# Redesigning a minibinder for ribose 5-phosphate isomerase B

The target is bacterial ribose 5-phosphate isomerase B.

Target sequence: MRIALASDHAGFALKERIKDVLVELGHEFKDFGTDSEESCDYPDYAFVAAEAVAGGDCDAAILVCGSGIGMSMCANKVAGVRAALCCSTQAAKLCRLHNNANALCIGARLTDTKTALDIVRTFLTTPFEGGRHLRRVNKISQYEKAHLK

Starting binder sequence: NREQELEVLKAVYYAIDRLEHRPSDKKGIRRAVKKVKRLVRKYPHALGAVVRMLRRYLDWHRGSNSPAYRFAKKLFKKVRKALRRYRRRRRQ

Here is the predicted structure of the unmutated complex.
Amino acid sequence: MRIALASDHAGFALKERIKDVLVELGHEFKDFGTDSEESCDYPDYAFVAAEAVAGGDCDAAILVCGSGIGMSMCANKVAGVRAALCCSTQAAKLCRLHNNANALCIGARLTDTKTALDIVRTFLTTPFEGGRHLRRVNKISQYEKAHLK
Amino acid sequence: NREQELEVLKAVYYAIDRLEHRPSDKKGIRRAVKKVKRLVRKYPHALGAVVRMLRRYLDWHRGSNSPAYRFAKKLFKKVRKALRRYRRRRRQ
């Protein structure tokens, strides 16, 4: 898959570690920044990465900030993006199986590195189940069409 | 083996990443490129994986004029030649 990566300064070190997992899994990636640990604003990176997913240049995004919450708020403003903040591998599995999440958000200050990398592996290797879950996801998509641009 | 293959792939990705995101770090780039050249020579059995990775990168970044793209394109040509030589020697 083609993966959009983004972080703020708090997520930078973890984002760099995630690149190794992407290589191991045979994925390609574009890093939309940030490029250092200098203080910066997570929306400047979240929207660019989420738009790459919505526009079809990337298949999924992995977005990292301190708590992951700001990344999820930004990404979910982009029509066609379903961002999931995951604090566990179970959340990563379920957001794929049931919600067809196409963006993963992780809090670098709330999640140890080993767990965060396991979350990434689980997210990228878990399929969407479809069936009744597709019907429910489609209701999200219909709301977007009616209310977001 | 898989571990050696990943070592080469990570080195190639790292060099590309440095060229994309740290273009002013000339010493770091030289170090990364030197490591790629060394590992490509050391592990010729990994060359097939490197060729496939670079083909995907070049396809996705088609139309680019970046230093990273130019590096990937030069490396792709060199690794393809080395792979052909390696395969010929193994058949002999």
């Amino acid at each position: 898959m083609r993966i959009a990566l983004a972080s703020d300064h708090a997520g930078f070190a973890l984002k760099e570690r995630i690149k190794d997992v992407l290589v191991e899994l045979g994925h390609e990636f574009k890093d939309f920044g940030t490029d250092s640990e200098e203080s910066c604003d997570y929306p400047d990176y979240a929207f660019v990465a989420a738009e790459a997913v919505a526009g079809g240049d990337c298949d999924a995004a992995i977005l990292v900030c301190g708590s992951g919450i700001g990344m999820s708020m930004c990404a979910n403003k982009v029509a066609g993006v379903r961002a999931a903040l995951c604090c566990s591998t179970q959340a990563a599995k379920l957001c794929r199986l049931h919600n067809n999440a196409n963006a993963l958000c992780i809090g670098a200050r709330l999640t140890d590195t080993k767990t965060a990398l396991d979350i990434v592996r689980t997210f990228l290797t878990t399929p969407f189940e479809g069936g009744r879950h597709l019907r429910r996801v489609n209701k999200i998509s219909q709301y977007e069409k009616a209310h977001l641009k | 083996n898989r571990e050696q293959e990943l070592e080469v792939l990570k080195a190639v990705y790292y060099a590309i990443d440095r060229l994309e995101h740290r273009p002013s770090d000339k010493k770091g780039i030289r170090r990364a490129v030197k490591k790629v050249k060394r590992l490509v020579r050391k592990y010729p059995h990994a060359l097939g994986a490197v060729v496939r990775m670079l083909r995907r990168y070049l396809d996705w970044h088609r139309g680019s004029n970046s230093p990273a793209y130019r590096f990937a394109k030069k490396l792709f040509k060199k690794v393809r030649k080395a792979l052909r030589r390696y395969r010929r020697r193994r058949r002999q």

All structures and outcomes here are computed predictions, and none comes from an experiment.

## R22E

The first mutant carries R22E, and predicted affinity decreases sharply. Arg22, in a binder loop, hydrogen-bonds to the backbone of the target's Asp35. With glutamate there, the model cannot place the binder reliably. Glutamate cannot donate that bond, and its negative charge is probably unwelcome beside an aspartate.

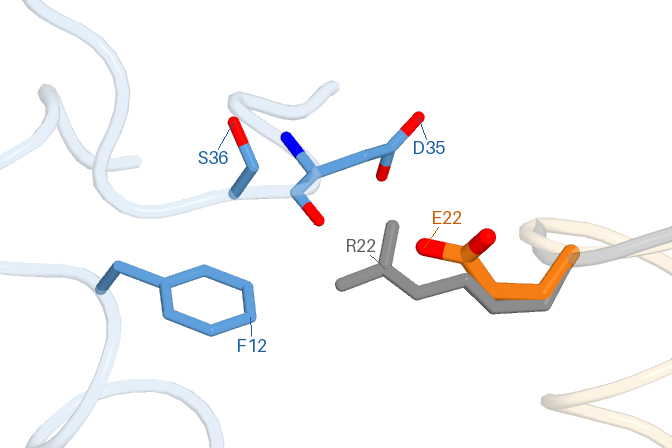
R22E overlaid on the earlier pose near Phe12, Asp35 and Ser36, with the old side chain gray, the new one orange and target residues blue. Throughout, dashed lines are the polar contacts of just the one model drawn; the description keeps to bonds found in a majority of the models.

## Y13L

Y13L makes the binder much less likely to bind, by the model. Tyr13, in the binder's first helix, lies against the target's Val23 and Phe29, while the mutant has no dependable pose. Leucine might seem suited to such greasy neighbors, but it is shorter and has no polar tip, and either difference could matter.

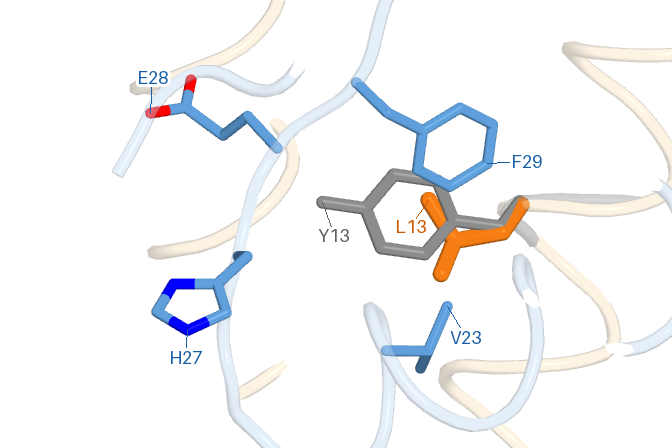
Y13L superimposed on the earlier pose, beside target residues Val23 and Phe29.

## H61N

With H61N, predicted affinity increases, and this mutant becomes the running best. His61, in the binder's third helix, rests against Lys30 on a target strand, whereas the smaller asparagine only grazes it. A lighter contact does not readily explain the gain.

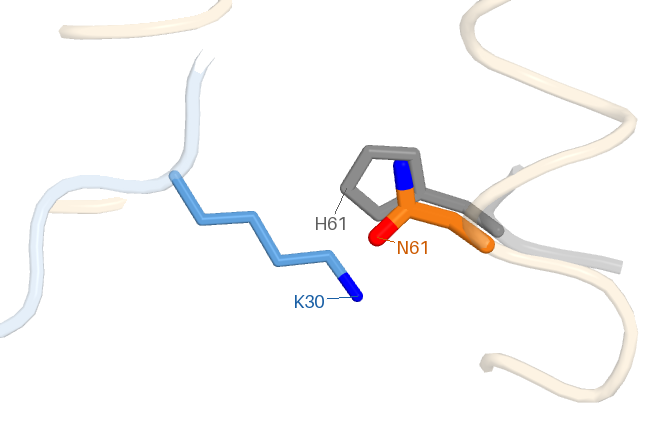
H61N next to the target's Lys30.

## R22K and R56Q

Pairing R22K with R56Q brings a large decrease in predicted affinity. In the running best, Arg22 bonds to the backbone of the target's Asp35, and Arg56, in the third helix, leans on the target's Glu28. Lysine keeps the charge at 22 and glutamine removes it at 56. The mutant's placement is uncertain, and the two effects cannot be separated.

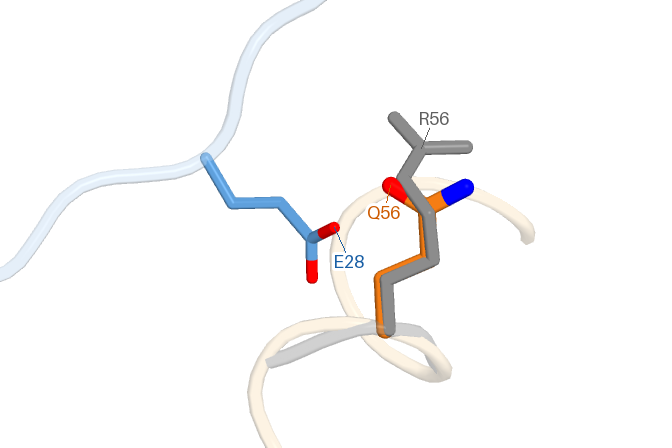
R56Q and the target's Glu28, with the mutant laid over the earlier pose.

## L6Q and R56E

The mutant with L6Q and R56E is far less likely to bind, by the model, which finds no convincing way to dock it. Glutamine replaces a nonpolar first-helix side chain that touches the target's Glu24, and glutamate puts a negative charge where Arg56 meets the target's Glu28. Repulsion is a plausible cause, though either substitution could contribute.

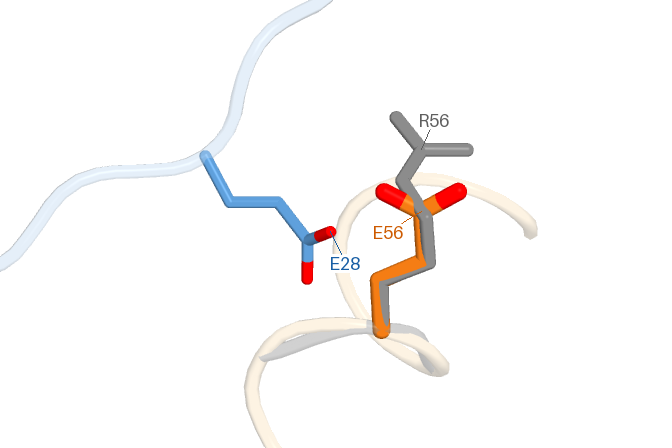
R56E overlaid on the earlier pose beside the target's Glu28.

## K10I

Predicted affinity decreases with K10I. From the binder's first helix, Lys10 lies along Asp20, Val23 and Glu24 of a target helix and forms a salt bridge with Glu24. Isoleucine keeps only the Val23 contact. Lysine probably suits this mixed surface because it offers both a long hydrocarbon stem and a positive tip.

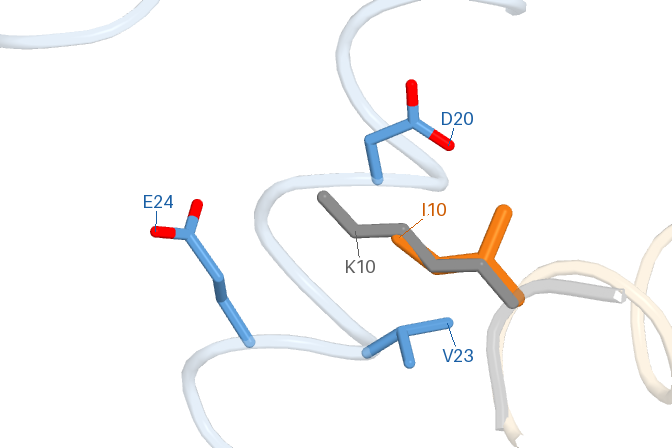
K10I facing target residues Asp20, Val23 and Glu24.

## R56L

On its own, R56L causes a steep decrease in predicted affinity. The binder's Arg56 sits against the target's Glu28, and with leucine in its place no trustworthy pose emerges. Every mutant so far that removes this arginine fares badly, and this one isolates the position. Its length or positive charge appears to matter, even without an identified salt bridge.

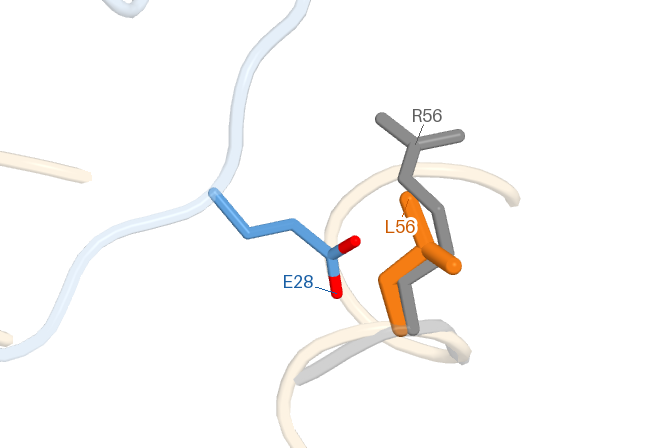
R56L superimposed on the earlier pose, next to the target's Glu28.

## R22F

R22F leaves the binder less likely to bind, by the model. Phenylalanine still touches the target's Asp35 but cannot make arginine's hydrogen bond to its backbone. A bulky nonpolar ring may be a poor neighbor for this acidic loop residue, although it costs less than glutamate does.

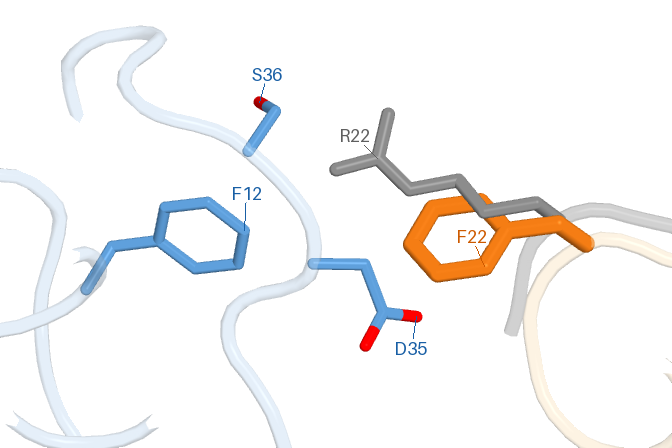
R22F near target residues Phe12, Asp35 and Ser36.

## L6I and Y14R

Together, L6I and Y14R increase predicted affinity, and both join H61N in the running best. Both sit in the binder's first helix. Ile6 touches the target's Glu24 just as leucine does, while Arg14 forms a salt bridge with the target's Asp20 from a position where tyrosine has no lasting contact.

Elsewhere, the binder's Asp17 now nestles against the target's Lys19, and the binder's Arg22 loses its hydrogen bond to Asp35. The new salt bridge is a tempting explanation, but this mutant cannot show which substitution is responsible.

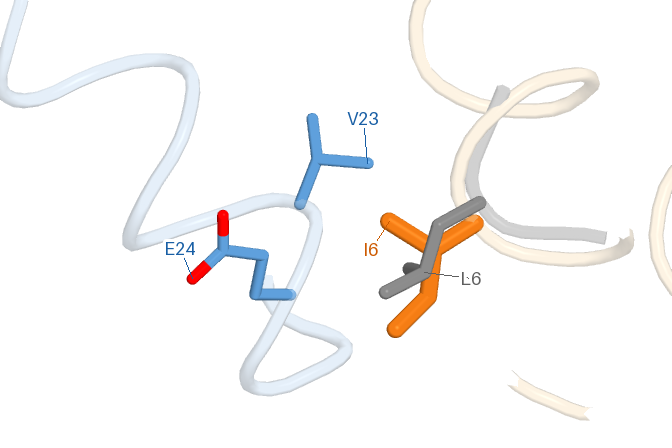
L6I beside target residues Val23 and Glu24.

## Y13F and D17T

Combining Y13F with D17T decreases predicted affinity greatly, and the model no longer settles on a pose. Phenylalanine keeps the ring that meets the target's Val23 and Phe29 but lacks the hydroxyl. Threonine removes the charge with which the binder's Asp17 pairs with the target's Lys19. Asp17 also lies near the target's negative Glu16 and Asp31, yet any relief from that repulsion fails to rescue this mutant.

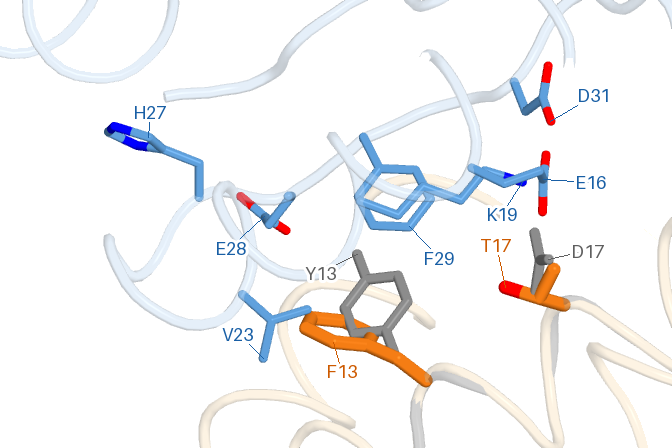
Y13F and D17T laid over the earlier pose, with target residues including Glu16, Lys19, Val23, Phe29 and Asp31.

## Y13R

The Y13R mutant is more likely to bind, by the model, and takes over as the running best. Arginine preserves tyrosine's contacts with the target's Val23 and Phe29 and adds a hydrogen bond to the Phe29 backbone. Its long stem can apparently cover the nonpolar patch while its tip reaches the strand. Leucine offers neither that reach nor a hydrogen-bond donor, which may explain the contrast.

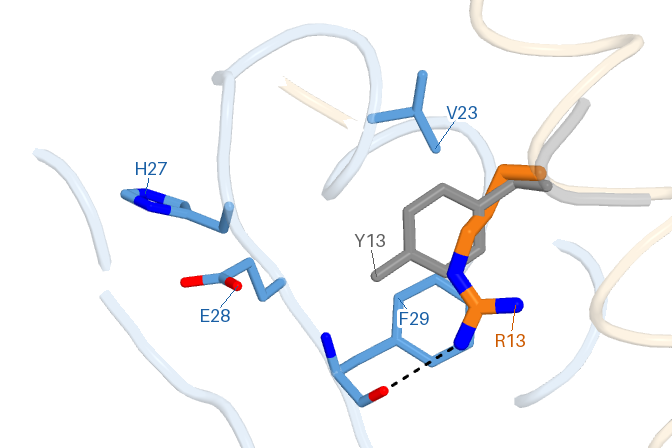
Y13R alongside the target's Val23 and Phe29.

## R14Y

Restoring tyrosine with R14Y leaves predicted affinity about the same, so the running best keeps Arg14. The salt bridge to the target's Asp20 disappears, and tyrosine makes no persistent contact in its place. That bridge therefore seems dispensable, at least with the binder's Arg13 present. Ile6 may have contributed to the earlier gain, though it is never tested alone.

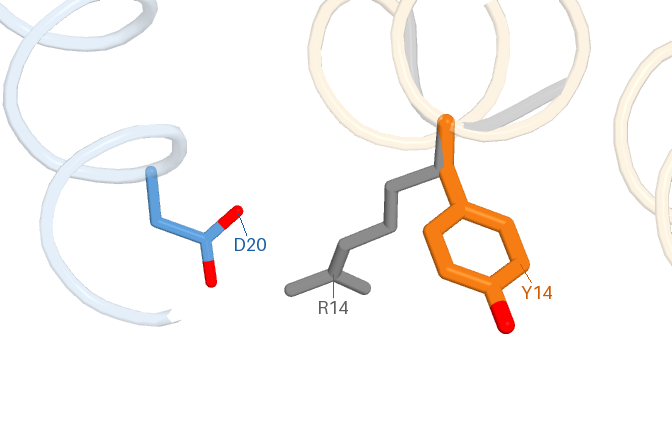
R14Y near the target's Asp20.

## R22A

With R22A the binder is about as likely to bind, by the model, and the running best is unchanged. By now Arg22 only brushes the target's Phe12 and Asp35, and alanine makes no regular contact. Little is left to lose here. The earlier penalties for glutamate and phenylalanine may reflect what those side chains introduce, or a hydrogen bond that mattered more in those designs.

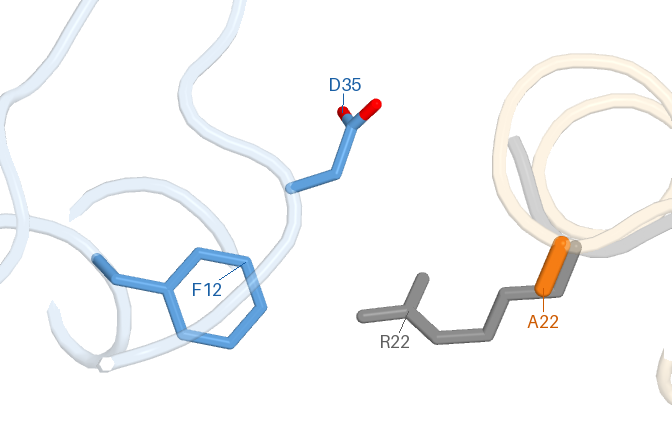
R22A with target residues Phe12 and Asp35.

## I6N and R13L

Predicted affinity decreases heavily when I6N accompanies R13L. Asparagine replaces the nonpolar side chain against the target's Glu24, and leucine cannot make Arg13's hydrogen bond to the backbone of the target's Phe29. The binder cannot be positioned with any assurance. This echoes the first result for leucine at 13, although Asn6 may add to the damage.

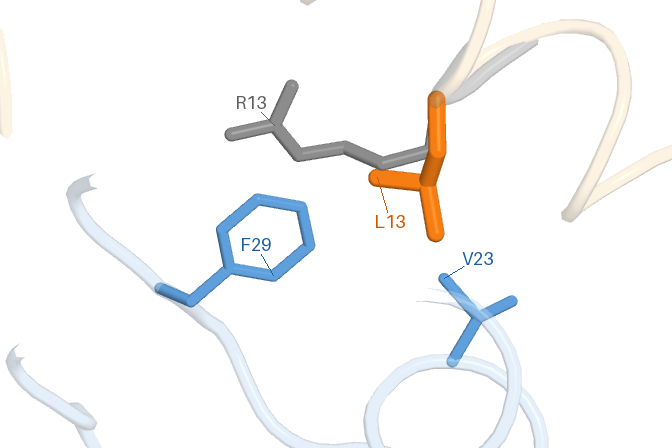
R13L overlaid on the earlier pose beside the target's Val23 and Phe29.

## L9I and D17G

L9I plus D17G gives a mutant much less likely to bind, by the model. In the binder's first helix, Leu9 lightly touches the target's Val23, and isoleucine loses even that. The binder adopts a different pose, with Gly17 skimming the target's Ala54 and Gly56 where Asp17 had paired with Lys19. Losing that salt bridge and putting flexible glycine in a helix are both plausible causes, but L9I cannot be ruled out.

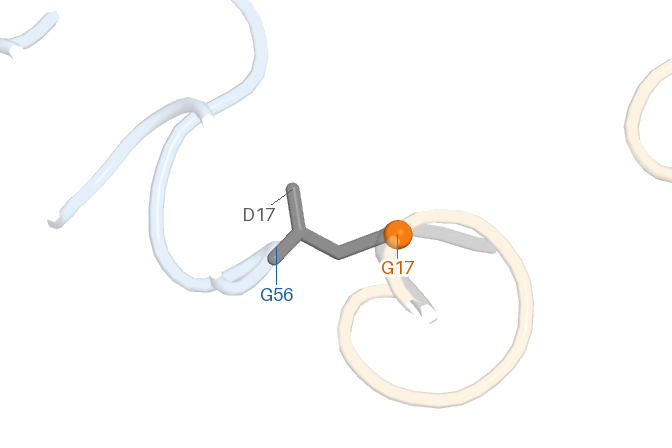
D17G near the target's Gly56, with the old binder laid onto the new pose.

## R14P

A large decrease in predicted affinity follows R14P. The salt bridge to the target's Asp20 goes, but tyrosine loses that too at no clear cost. Here the pose also shifts, and the binder's Lys10 loses its contact with Val23 and its contact and salt bridge with Glu24. Proline lacks the backbone hydrogen a helix needs, so it probably distorts the helix that carries much of the interface.

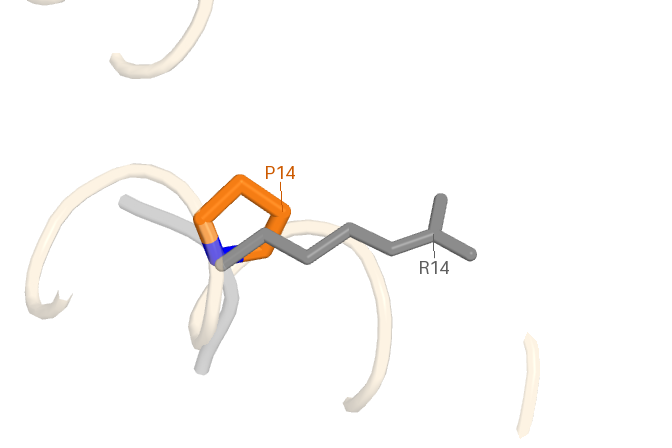
R14P with the old binder laid onto the new pose and no target residue close enough to draw.

## D17Y and W60H

By the model, D17Y with W60H makes the binder far less likely to bind, and its placement becomes unreliable. Tyrosine cannot form Asp17's salt bridge with the target's Lys19. Trp60, in the binder's third helix, spreads across the target's Arg2, Glu28, Phe29, Lys30, Asp57 and Cys58 and hydrogen-bonds to Asp57. The smaller histidine is unlikely to cover as much, but neither substitution is tested separately.

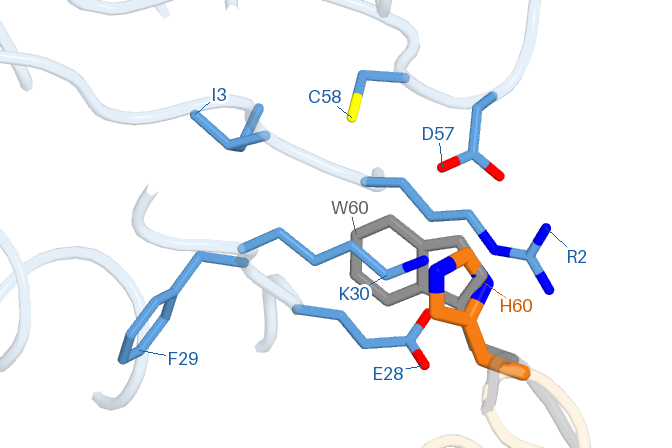
W60H superimposed on the earlier pose, among target residues including Arg2, Glu28, Phe29, Lys30, Asp57 and Cys58.

## R2V

R2V produces no clear change in predicted affinity and is not carried forward. The binder's Arg2, early in the first helix, hydrogen-bonds to the backbone of the target's Glu24, while valine makes no sustained contact. This bond at the edge of the interface seems to add little.

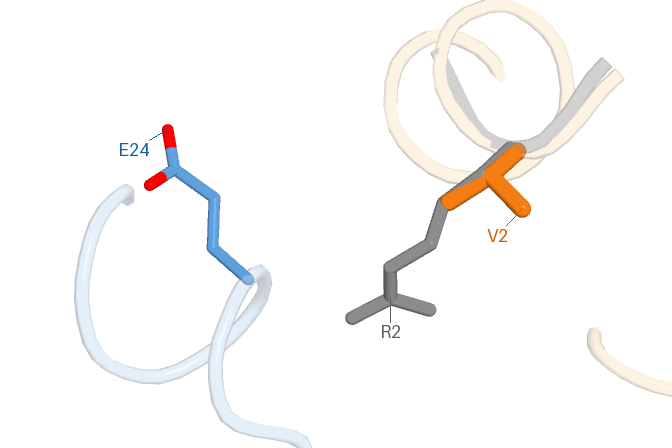
R2V beside the target's Glu24.

## The final design

The best design overall is the Y13R mutant, which combines L6I, Y13R, Y14R and H61N. Its predicted affinity is far higher than that of the starting binder, and the model is confident about its interface.

Final binder sequence: NREQEIEVLKAVRRAIDRLEHRPSDKKGIRRAVKKVKRLVRKYPHALGAVVRMLRRYLDWNRGSNSPAYRFAKKLFKKVRKALRRYRRRRRQ

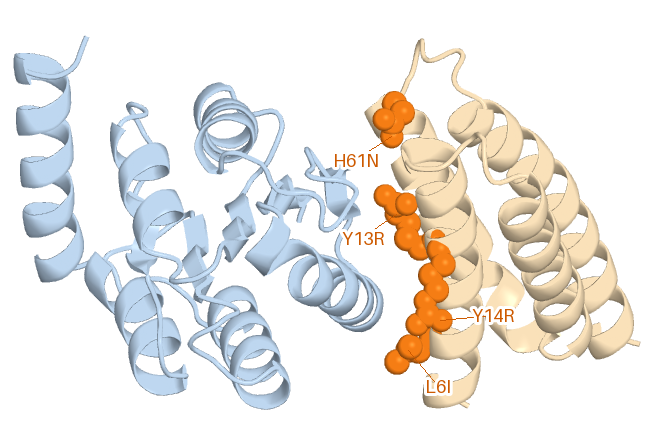
The final complex, with the target pale blue, the binder pale orange and side chains that differ from the start shown as orange spheres.

## What this target wants from a binder

The predictions favor an intact first helix with long, positive side chains facing the target's acidic and nonpolar patches. Lysine at binder position 10 spans Val23 and the neighboring acids, pairing with Glu24. Arginine at 13 covers Val23 and Phe29 and bonds to the Phe29 backbone. In the third helix, arginine is favored at 56, against Glu28, and asparagine does better than histidine at 61.

The evidence is less direct for a nonpolar residue at binder position 6, aspartate at 17 to pair with Lys19, and tryptophan at 60 across the target's strands, since these change only in double mutants. The binder's His21 hydrogen-bonds to Asp35 but is never varied.

Binder positions 2, 14 and 22 are more forgiving, accepting valine, tyrosine and alanine respectively. The predictions argue against proline at 14, glutamate or phenylalanine at 22, and trading the long side chains at 10, 13 or 56 for shorter, purely hydrophobic ones.